Antibody Fv design against a Haloarcula Hth domain-containing protein

The target was the Haloarcula Hth domain-containing protein, possibly a single domain of it: MTEDRDSEGGRPREYDENDVLMALRDLDDGSGVRTGEVAERVGCSTRTALRRLSSLEEDGEVESVKVTERMKLWSVIGE

The starting Fv, numbered sequentially along each chain, was: VH: QVQLVQSGAEVKKPGSSVKVSCKASGYTSTRGQMHWVRQAPGQGLEWIGYIWLGNGRTEYNQKFKDKATITADESTNTAYMELSSLRSEDTAVYYCARRTLSVFYWGQGTLVTVSS VL: DIQMTQSPSTLSASVGDRVTITCSASSSVRFVHWYQQKPGKAPKLLIYTNSNLFSGVPARFSGSGSGTEFTLTISSLQPDDFATYYCHQFQGSKATFGQGTKVEVK

Predicted starting complex, target first:
């Protein structure tokens, strides 16, 4: 959830996923992007970012790999 | 699983050009990054650049910016690399490679031989 | 641009030897990946993100390191392991490879 951002006005769930996808595209420099980095760019909680990224992964828009128990990296599959 | 098939070997004269193709098949292959890597005989791997297949945006190693032109045809899921003003030093195997996360999955390579 | 320097350039070893190859980056990199290449063949992924073993790669291969120093280790060299090894990084929208380390029969 982008609950911190929702204090200024809510967005539809589908639009929030687009914000996350666009943020990931902007951040993806080839090395992979952490969930917290996406959250910071979007202005949402890490939990919300993770939920949206996971949904985007199910849809085939992004992919992830767990590097350690505490680190998952995300990248866009396409533009 | 993504599969990459490159065009066949080429023999070219100095001063000419060559266009190598790389066709991708697999899950989401129409939108990702396709990279090109050169390996001259007995030498290491040199990254040339990449293209986003979905929108045609490119990034190049500065060394190859005036030598290589990377393009794509979205409808056929194919990337191309054109090498211009060929010299004997351009003799190499040219690989395409698909980016997944930050690693490469490679095509079989295309030998380009430039002989005078 | 980040330069990747491998050491040694050539390594002579016998079956059963422990082999260690290093890769040094000119500035800090988040992740290094390792590829094996045999003559006439495309490179094959061995290790990704410093230390994760790619599917189907024998357990004798391992990777470690962070920052600017990274290693690939083969704990007990096998005949199939005589090949050239490359480290690789991709960040800042640019990729670079080490110059390669050839592991050959002693």
């Amino acid at each position: 959830m982008t609950e911190d951002r929702d204090s200024e006005g809510g967005r539809p769930r589908e639009y929030d996923e687009n914000d996350v996808l666009m943020a990931l595209r902007d951040l993806d420099d080839g090395s992979g992007v952490r969930t917290g980095e996406v959250a910071e760019r979007v202005g949402c909680s890490t939990r919300t970012a993770l939920r949206r990224l996971s949904s985007l992964e199910e849809d085939g828009e992004v992919e992830s790999v767990k590097v350690t128990e505490r680190m998952k990296l995300w990248s866009v599959i396409g533009e | 699983q993504v599969q990459l098939v490159q065009s066949g070997a080429e023999v070219k004269k100095p001063g000419s050009s060559v266009k190598v193709s790389c066709k991708a098949s697999g899950y989401t292959s129409t939108r990702g990054q396709m990279h090109w890597v050169r390996q001259a005989p007995g030498q290491g791997l040199e990254w040339i650049g990449y293209i986003w297949l979905g929108n045609g945006r490119t990034e190049y190693n500065q060394k190859f910016k005036d030598k290589a032109t990377i393009t794509a045809d979205e409808s056929t899921n194919t990337a191309y690399m054109e090498l211009s003003s060929l010299r004997s030093e351009d003799t190499a195997v040219y690989y395409c490679a698909r980016r997944t996360l930050s690693v490469f999955y490679w095509g079989q390579g295309t030998l380009v031989t430039v002989s005078s | 641009d980040i330069q990747m320097t491998q050491s040694p350039s050539t390594l002579s070893a016998s079956v059963g030897d422990r082999v260690t190859i290093t890769c040094s980056a000119s500035s800090s990199v988040r992740f290094v990946h390792w590829y094996q290449q045999k003559p006439g063949k495309a490179p094959k992924l061995l290790i990704y993100t410093n230390s994760n073993l790619f599917s189907g790669v024998p357990a004798r291969f391992s990777g470690s390191g962070s920052g600017t120093e990274f290693t690939l280790t083969i704990s007990s060299l096998q005949p199939d392991d005589f090949a050239t090894y490359y480290c690789h990084q991709f960040q800042g929208s640019k990729a670079t490879f080490g110059q390669g380390t050839k592991v050959e029969v002693k």

Every structure and binding effect described here was computed, and none was measured.

The first candidate combined T to V at position 100 of VH with S to Y at position 93 of VL, and predicted binding was greatly reduced. In the CDR3 loops, VH T100 had grazed target E63, and VL S93 had shared a backbone hydrogen bond with target D29. No reliable complex emerged, so the starting design remained the incumbent.

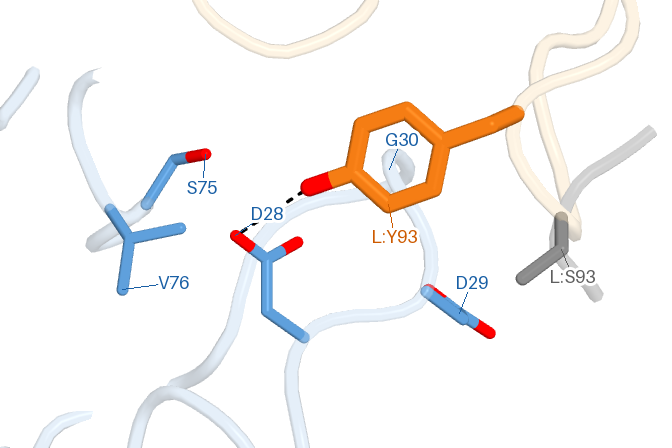
VL S to Y at position 93 near target D28, D29 and G30, with the old side chain gray, the new one orange and target residues blue. Each close-up shows one of several predicted models, with close polar atoms joined by dashes; some don't hold up in repeat predictions, and the text doesn't count them.

Y to F at position 27 of VH and F to H at position 31 of VL, both in CDR1, were far inferior by the score. VH Y27 had no lasting contact, whereas VL F31 lay against target V67 and L73. Polar histidine may suit that hydrophobic patch poorly, though the model could not place this candidate.

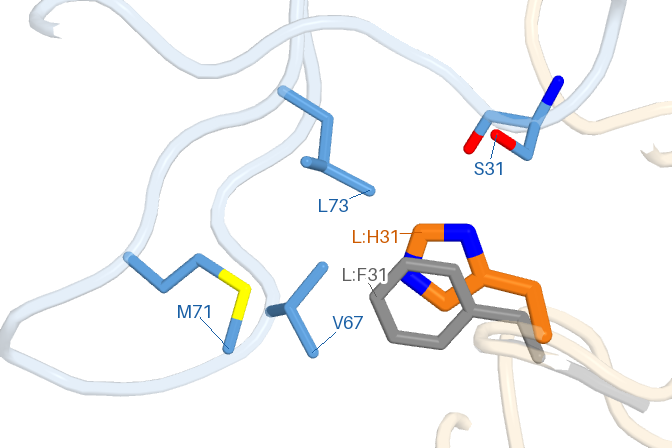
VL F to H at position 31, overlaid on the earlier pose beside target V67, M71 and L73.

With F to K at position 90 and S to E at position 93, VL CDR3 gave a candidate much less likely to bind, by the model. VL F90 had covered target G30 and bonded backbone to backbone with target S31. No dependable pose was found. Glutamate beside target D29 could be repelled, but the pairing left the cause open.

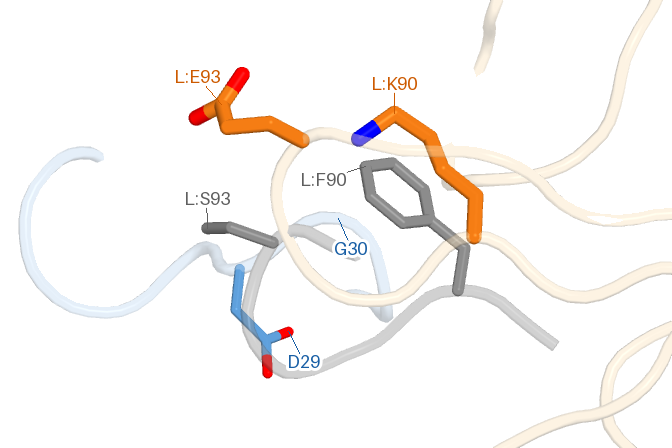
VL F to K at position 90 and S to E at position 93, with target D29 and G30.

Predicted affinity increased with T to I at position 30 of VH CDR1 and G to N at position 92 of VL CDR3, making this the incumbent. Neither VH residue touched the target steadily, and VL N92 kept only part of glycine's backbone bonding to target D29. Elsewhere, VH T100 gained a hydrogen bond to target E63 and VH L101 reached target L73, while VH R99 lost its salt bridge to target D28. Neither mutation could be credited alone.

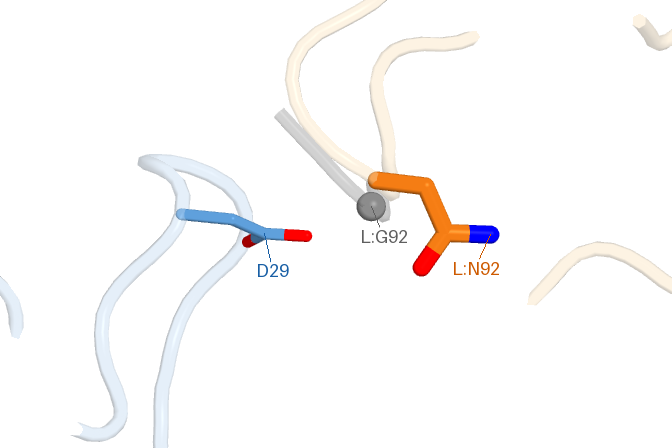
VL G to N at position 92 beside target D29.

S to N at position 93 of VL left predicted binding essentially unchanged. Asparagine rested against target D29 and restored the backbone bond there, but VH T100 and S102 lost their hydrogen bonds to target E63. These changes may have cancelled out, and the incumbent stayed.

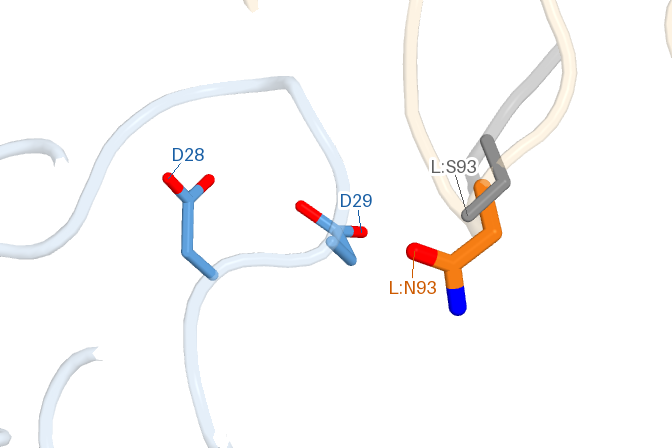
VL S to N at position 93 beside target D28 and D29.

N to F at position 55 of VH CDR2, together with Y to D at position 48 of the VL framework, was predicted to be harmful. VH position 55 exchanged target E79 for R25 and V76. VL D48 lost tyrosine's contact with target V65, a hydrophobic surface that plausibly disfavors a short, charged neighbor. The VH hydrogen bonds to target E63 also disappeared.

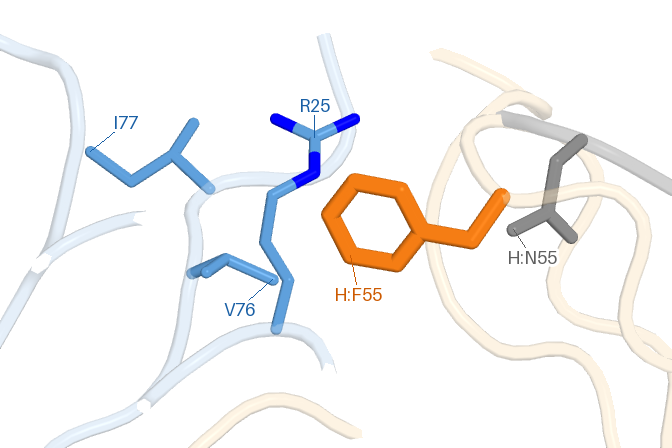
VH N to F at position 55 near target R25, V76 and I77, with the old binder overlaid on the new pose.

Q to L at position 33 of VH CDR1 and T to N at position 49 of VL CDR2 sharply decreased predicted affinity. VH Q33 had skirted target D29 and G30, and VL T49 had leaned on target V67. With no trustworthy pose, the contacts did not explain the loss.

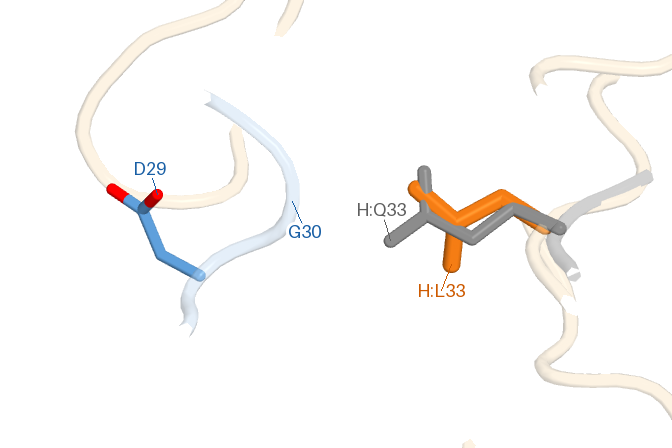
VH Q to L at position 33, overlaid on the earlier pose near target D29 and G30.

On its own, F to W at position 31 of VL was inferior by the score. The larger ring extended from target L73 to V67 and M71. However, VL R30 exchanged its hydrogen bond to target S31 for a salt bridge to E37, and VH T100 and S102 let go of target E63. The added packing apparently did not repay the rearrangement.

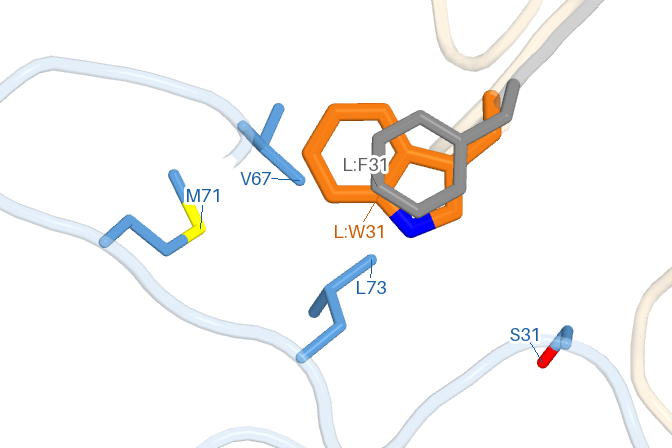
VL F to W at position 31 among target S31, V67, M71 and L73.

The candidate with R to H at position 31 and Y to G at position 50, both in VH, was far less likely to bind, by the model. VH R31 had rested on target I77 and G78, while VH Y50 only brushed target D29. No credible complex formed, perhaps because arginine's reach or the support of the tyrosine ring was missing.

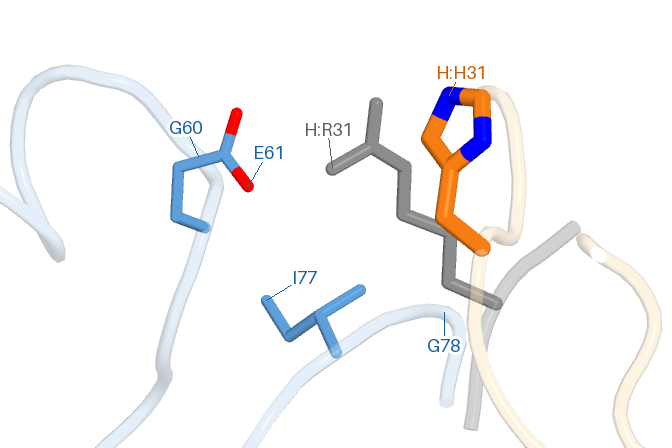
VH R to H at position 31 near target G60, E61, I77 and G78.

N to T at position 55 and S to P at position 102 of VH improved predicted binding and were carried forward. VH T55 left target E79 and just reached R25, while VH P102, in CDR3, gave up serine's hydrogen bond to target E63. VL F90 and N92 regained backbone bonds to target S31 and D29, respectively. Proline may have stiffened its loop usefully, but its effect was not isolated.

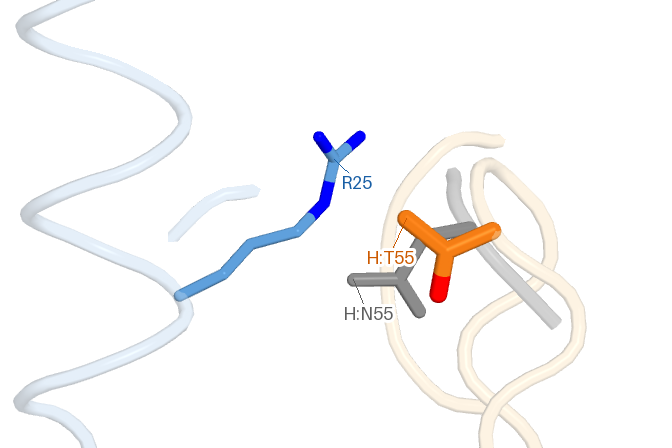
VH N to T at position 55 near target R25, with the old binder overlaid on the new pose.

R to N at position 99 of VH and F to N at position 31 of VL were predicted to be very harmful. VH R99, in CDR3, had formed a salt bridge with target D28 and bonded to the backbone of G30. VL F31 had covered target S31, V67 and L73. Asparagine offers neither the charge nor the ring, and the pose became uncertain.

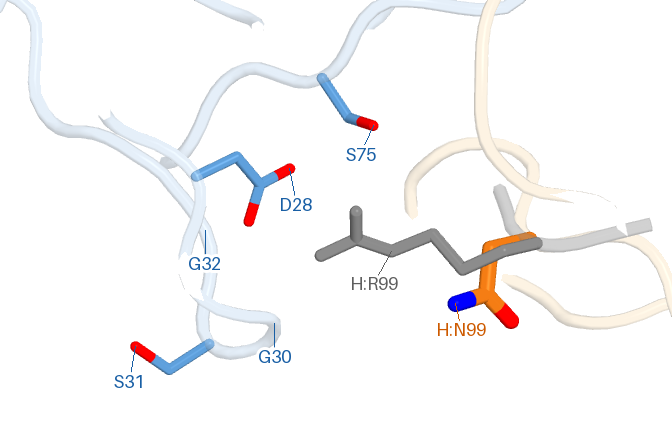
VH R to N at position 99, overlaid on the earlier pose near target D28, G30 and S75.

F to W at position 31 of VL, now on the incumbent carrying VH T55 and P102, was superior by the score and was adopted. Tryptophan kept phenylalanine's contacts, added target M71 and hydrogen bonded to the backbone of target S31, as an indole NH can. The reversal suggested that the ring's value depended on how the VH loops seated the complex.

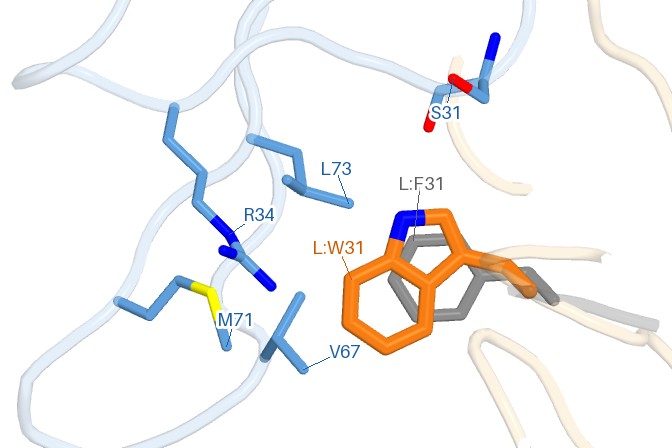
VL F to W at position 31 among target S31, V67, M71 and L73.

Predicted affinity decreased steeply with S to Y at position 93 of VL alone. Serine had shared a backbone bond with target D29, and tyrosine yielded no reliable pose. Since asparagine had been tolerated, ring bulk was a plausible cause.

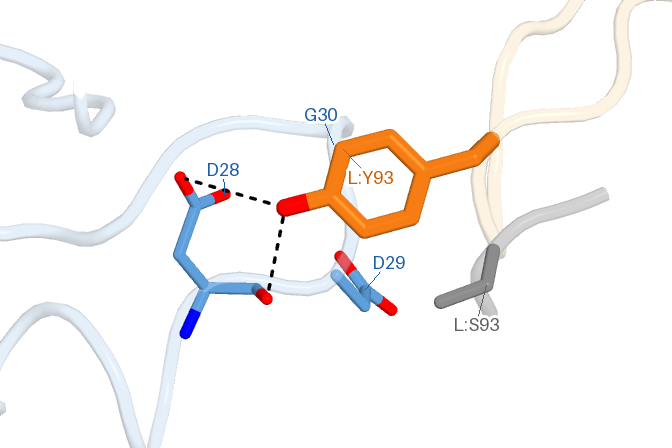
VL S to Y at position 93 near target D28, D29 and G30.

Pairing S to Y at position 93 with F to L at position 90 in VL also reduced predicted binding greatly. VL Y93 hydrogen bonded to target D28 and lay over D29 and G30, but VL L90 scarcely met that loop. VH P102 lost target V65 and VL W31 lost target V67, suggesting that local gains came at the hydrophobic patch's expense.

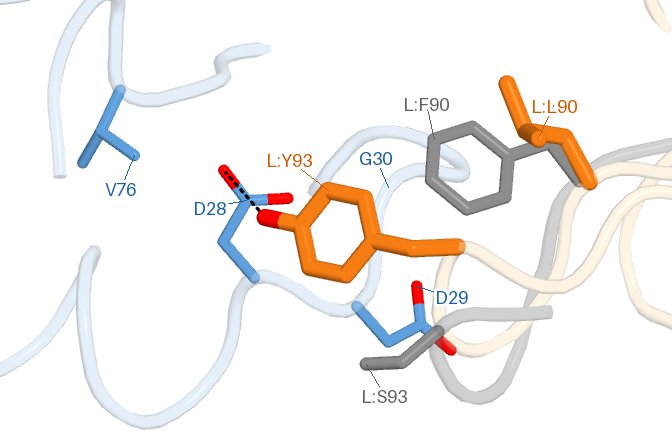
VL S to Y at position 93 and F to L at position 90, with target D28, D29 and G30.

G to S at position 54 of VH CDR2 with S to Y at position 93 of VL was far inferior by the score. VH position 54 made no steady contact either way. VL Y93 again engaged target D28 to G30, but the pose shifted, separating VH R31 from target E61, VH G32 from target I77 and VH W52 from target V76.

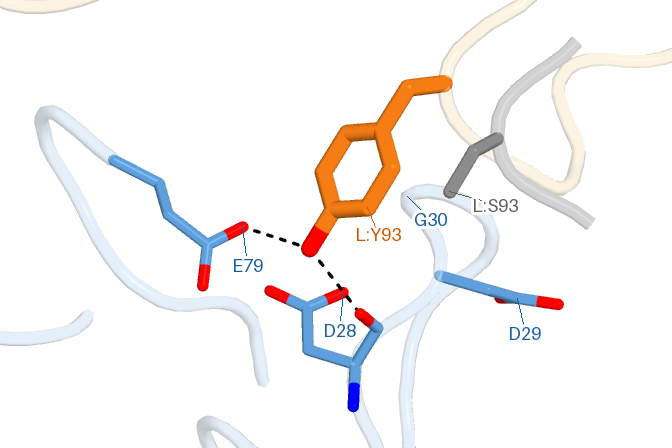
VL S to Y at position 93 with target D28, D29, G30 and E79.

F to N at position 90 of VL made binding much less likely, by the model. The complex could not be placed with confidence once the ring over target G30 was gone. Glycine leaves its backbone exposed, which probably favors a broad, flat partner.

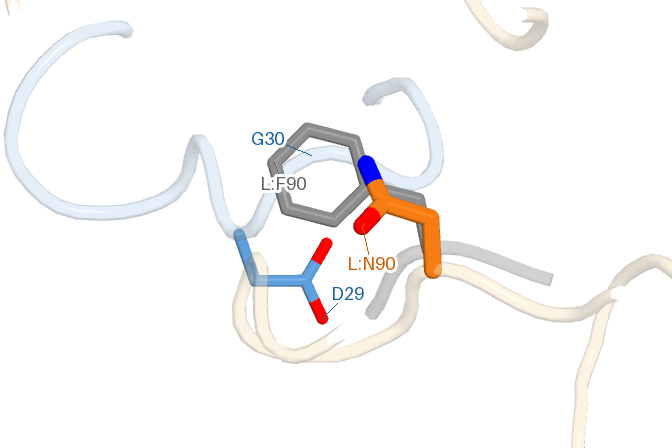
VL F to N at position 90 beside target D29 and G30.

W to L at position 52 of VH CDR2 and Y to M at position 48 of VL caused a large decrease in predicted affinity. Tryptophan had spanned target V76, G78 and E79 and hydrogen bonded to E79, whereas leucine merely touched E79. VL M48 left target V65, and VH R31 lost its salt bridge to target E61. Aliphatic side chains seemed inadequate for at least one of these rings.

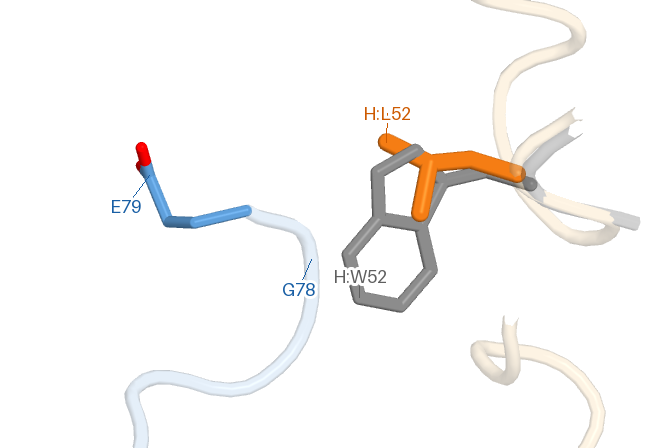
VH W to L at position 52 near target G78 and E79, with the old binder overlaid on the new pose.

G to D at position 32 and T to K at position 55 of VH were predicted to be severely harmful. VH G32, in CDR1, had bonded backbone to backbone with target I77, and VH T55 had by then settled against target E79. Aspartate may have crowded that close approach, but no firm pose was available to separate the mutations.

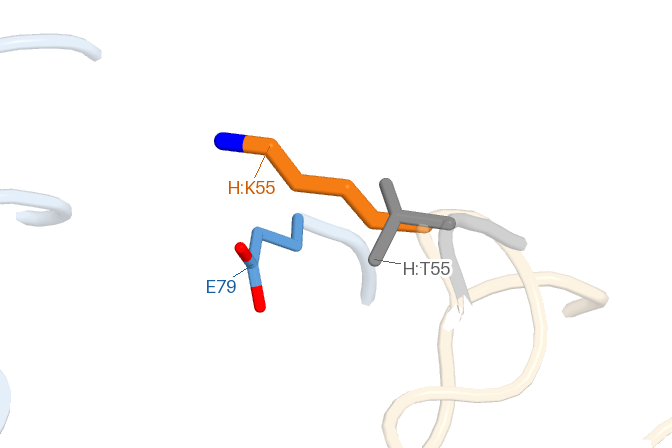
VH T to K at position 55, overlaid on the earlier pose beside target E79.

The best design carried I30, T55 and P102 in VH and W31 and N92 in VL. It was far superior to the start by the score, although its predicted interface was only moderately confident. Its sequence was: VH: QVQLVQSGAEVKKPGSSVKVSCKASGYTSIRGQMHWVRQAPGQGLEWIGYIWLGTGRTEYNQKFKDKATITADESTNTAYMELSSLRSEDTAVYYCARRTLPVFYWGQGTLVTVSS VL: DIQMTQSPSTLSASVGDRVTITCSASSSVRWVHWYQQKPGKAPKLLIYTNSNLFSGVPARFSGSGSGTEFTLTISSLQPDDFATYYCHQFQNSKATFGQGTKVEVK

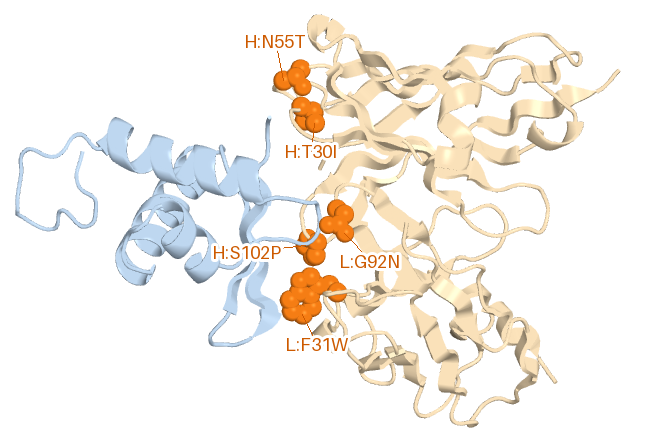
The whole final complex, with the target pale blue, the binder pale orange and side chains that differ from the start as orange spheres.

Overall, the predictions favored hydrophobic cover for the target strands around V65, V67, M71 and L73, supplied by VH L101 and P102 and by VL W31, Y48 and T49. Tryptophan at VL position 31 was favored only after VH T55 and P102 were in place. The target loop from D29 to S31 called for backbone hydrogen bonds, an aromatic ring at VL position 90 and a modest polar side chain at VL position 93. The target's C-terminal end was held by VH W52 and the backbone of VH G32. Arginines met the acidic rim, with VH R31 at target E61, VH R57 at target E79 and VL R30 at target E37, while VH R99 bonded to target G30 and S75.

The clearest mutations to avoid, by the predictions, were tyrosine at VL position 93 and asparagine at VL position 90, each tested alone. Candidates that removed the rings at VH position 52 or VL position 48, put histidine or asparagine at VL position 31, or replaced VH R31, G32 or R99 also fared poorly, but only paired mutations supported those warnings.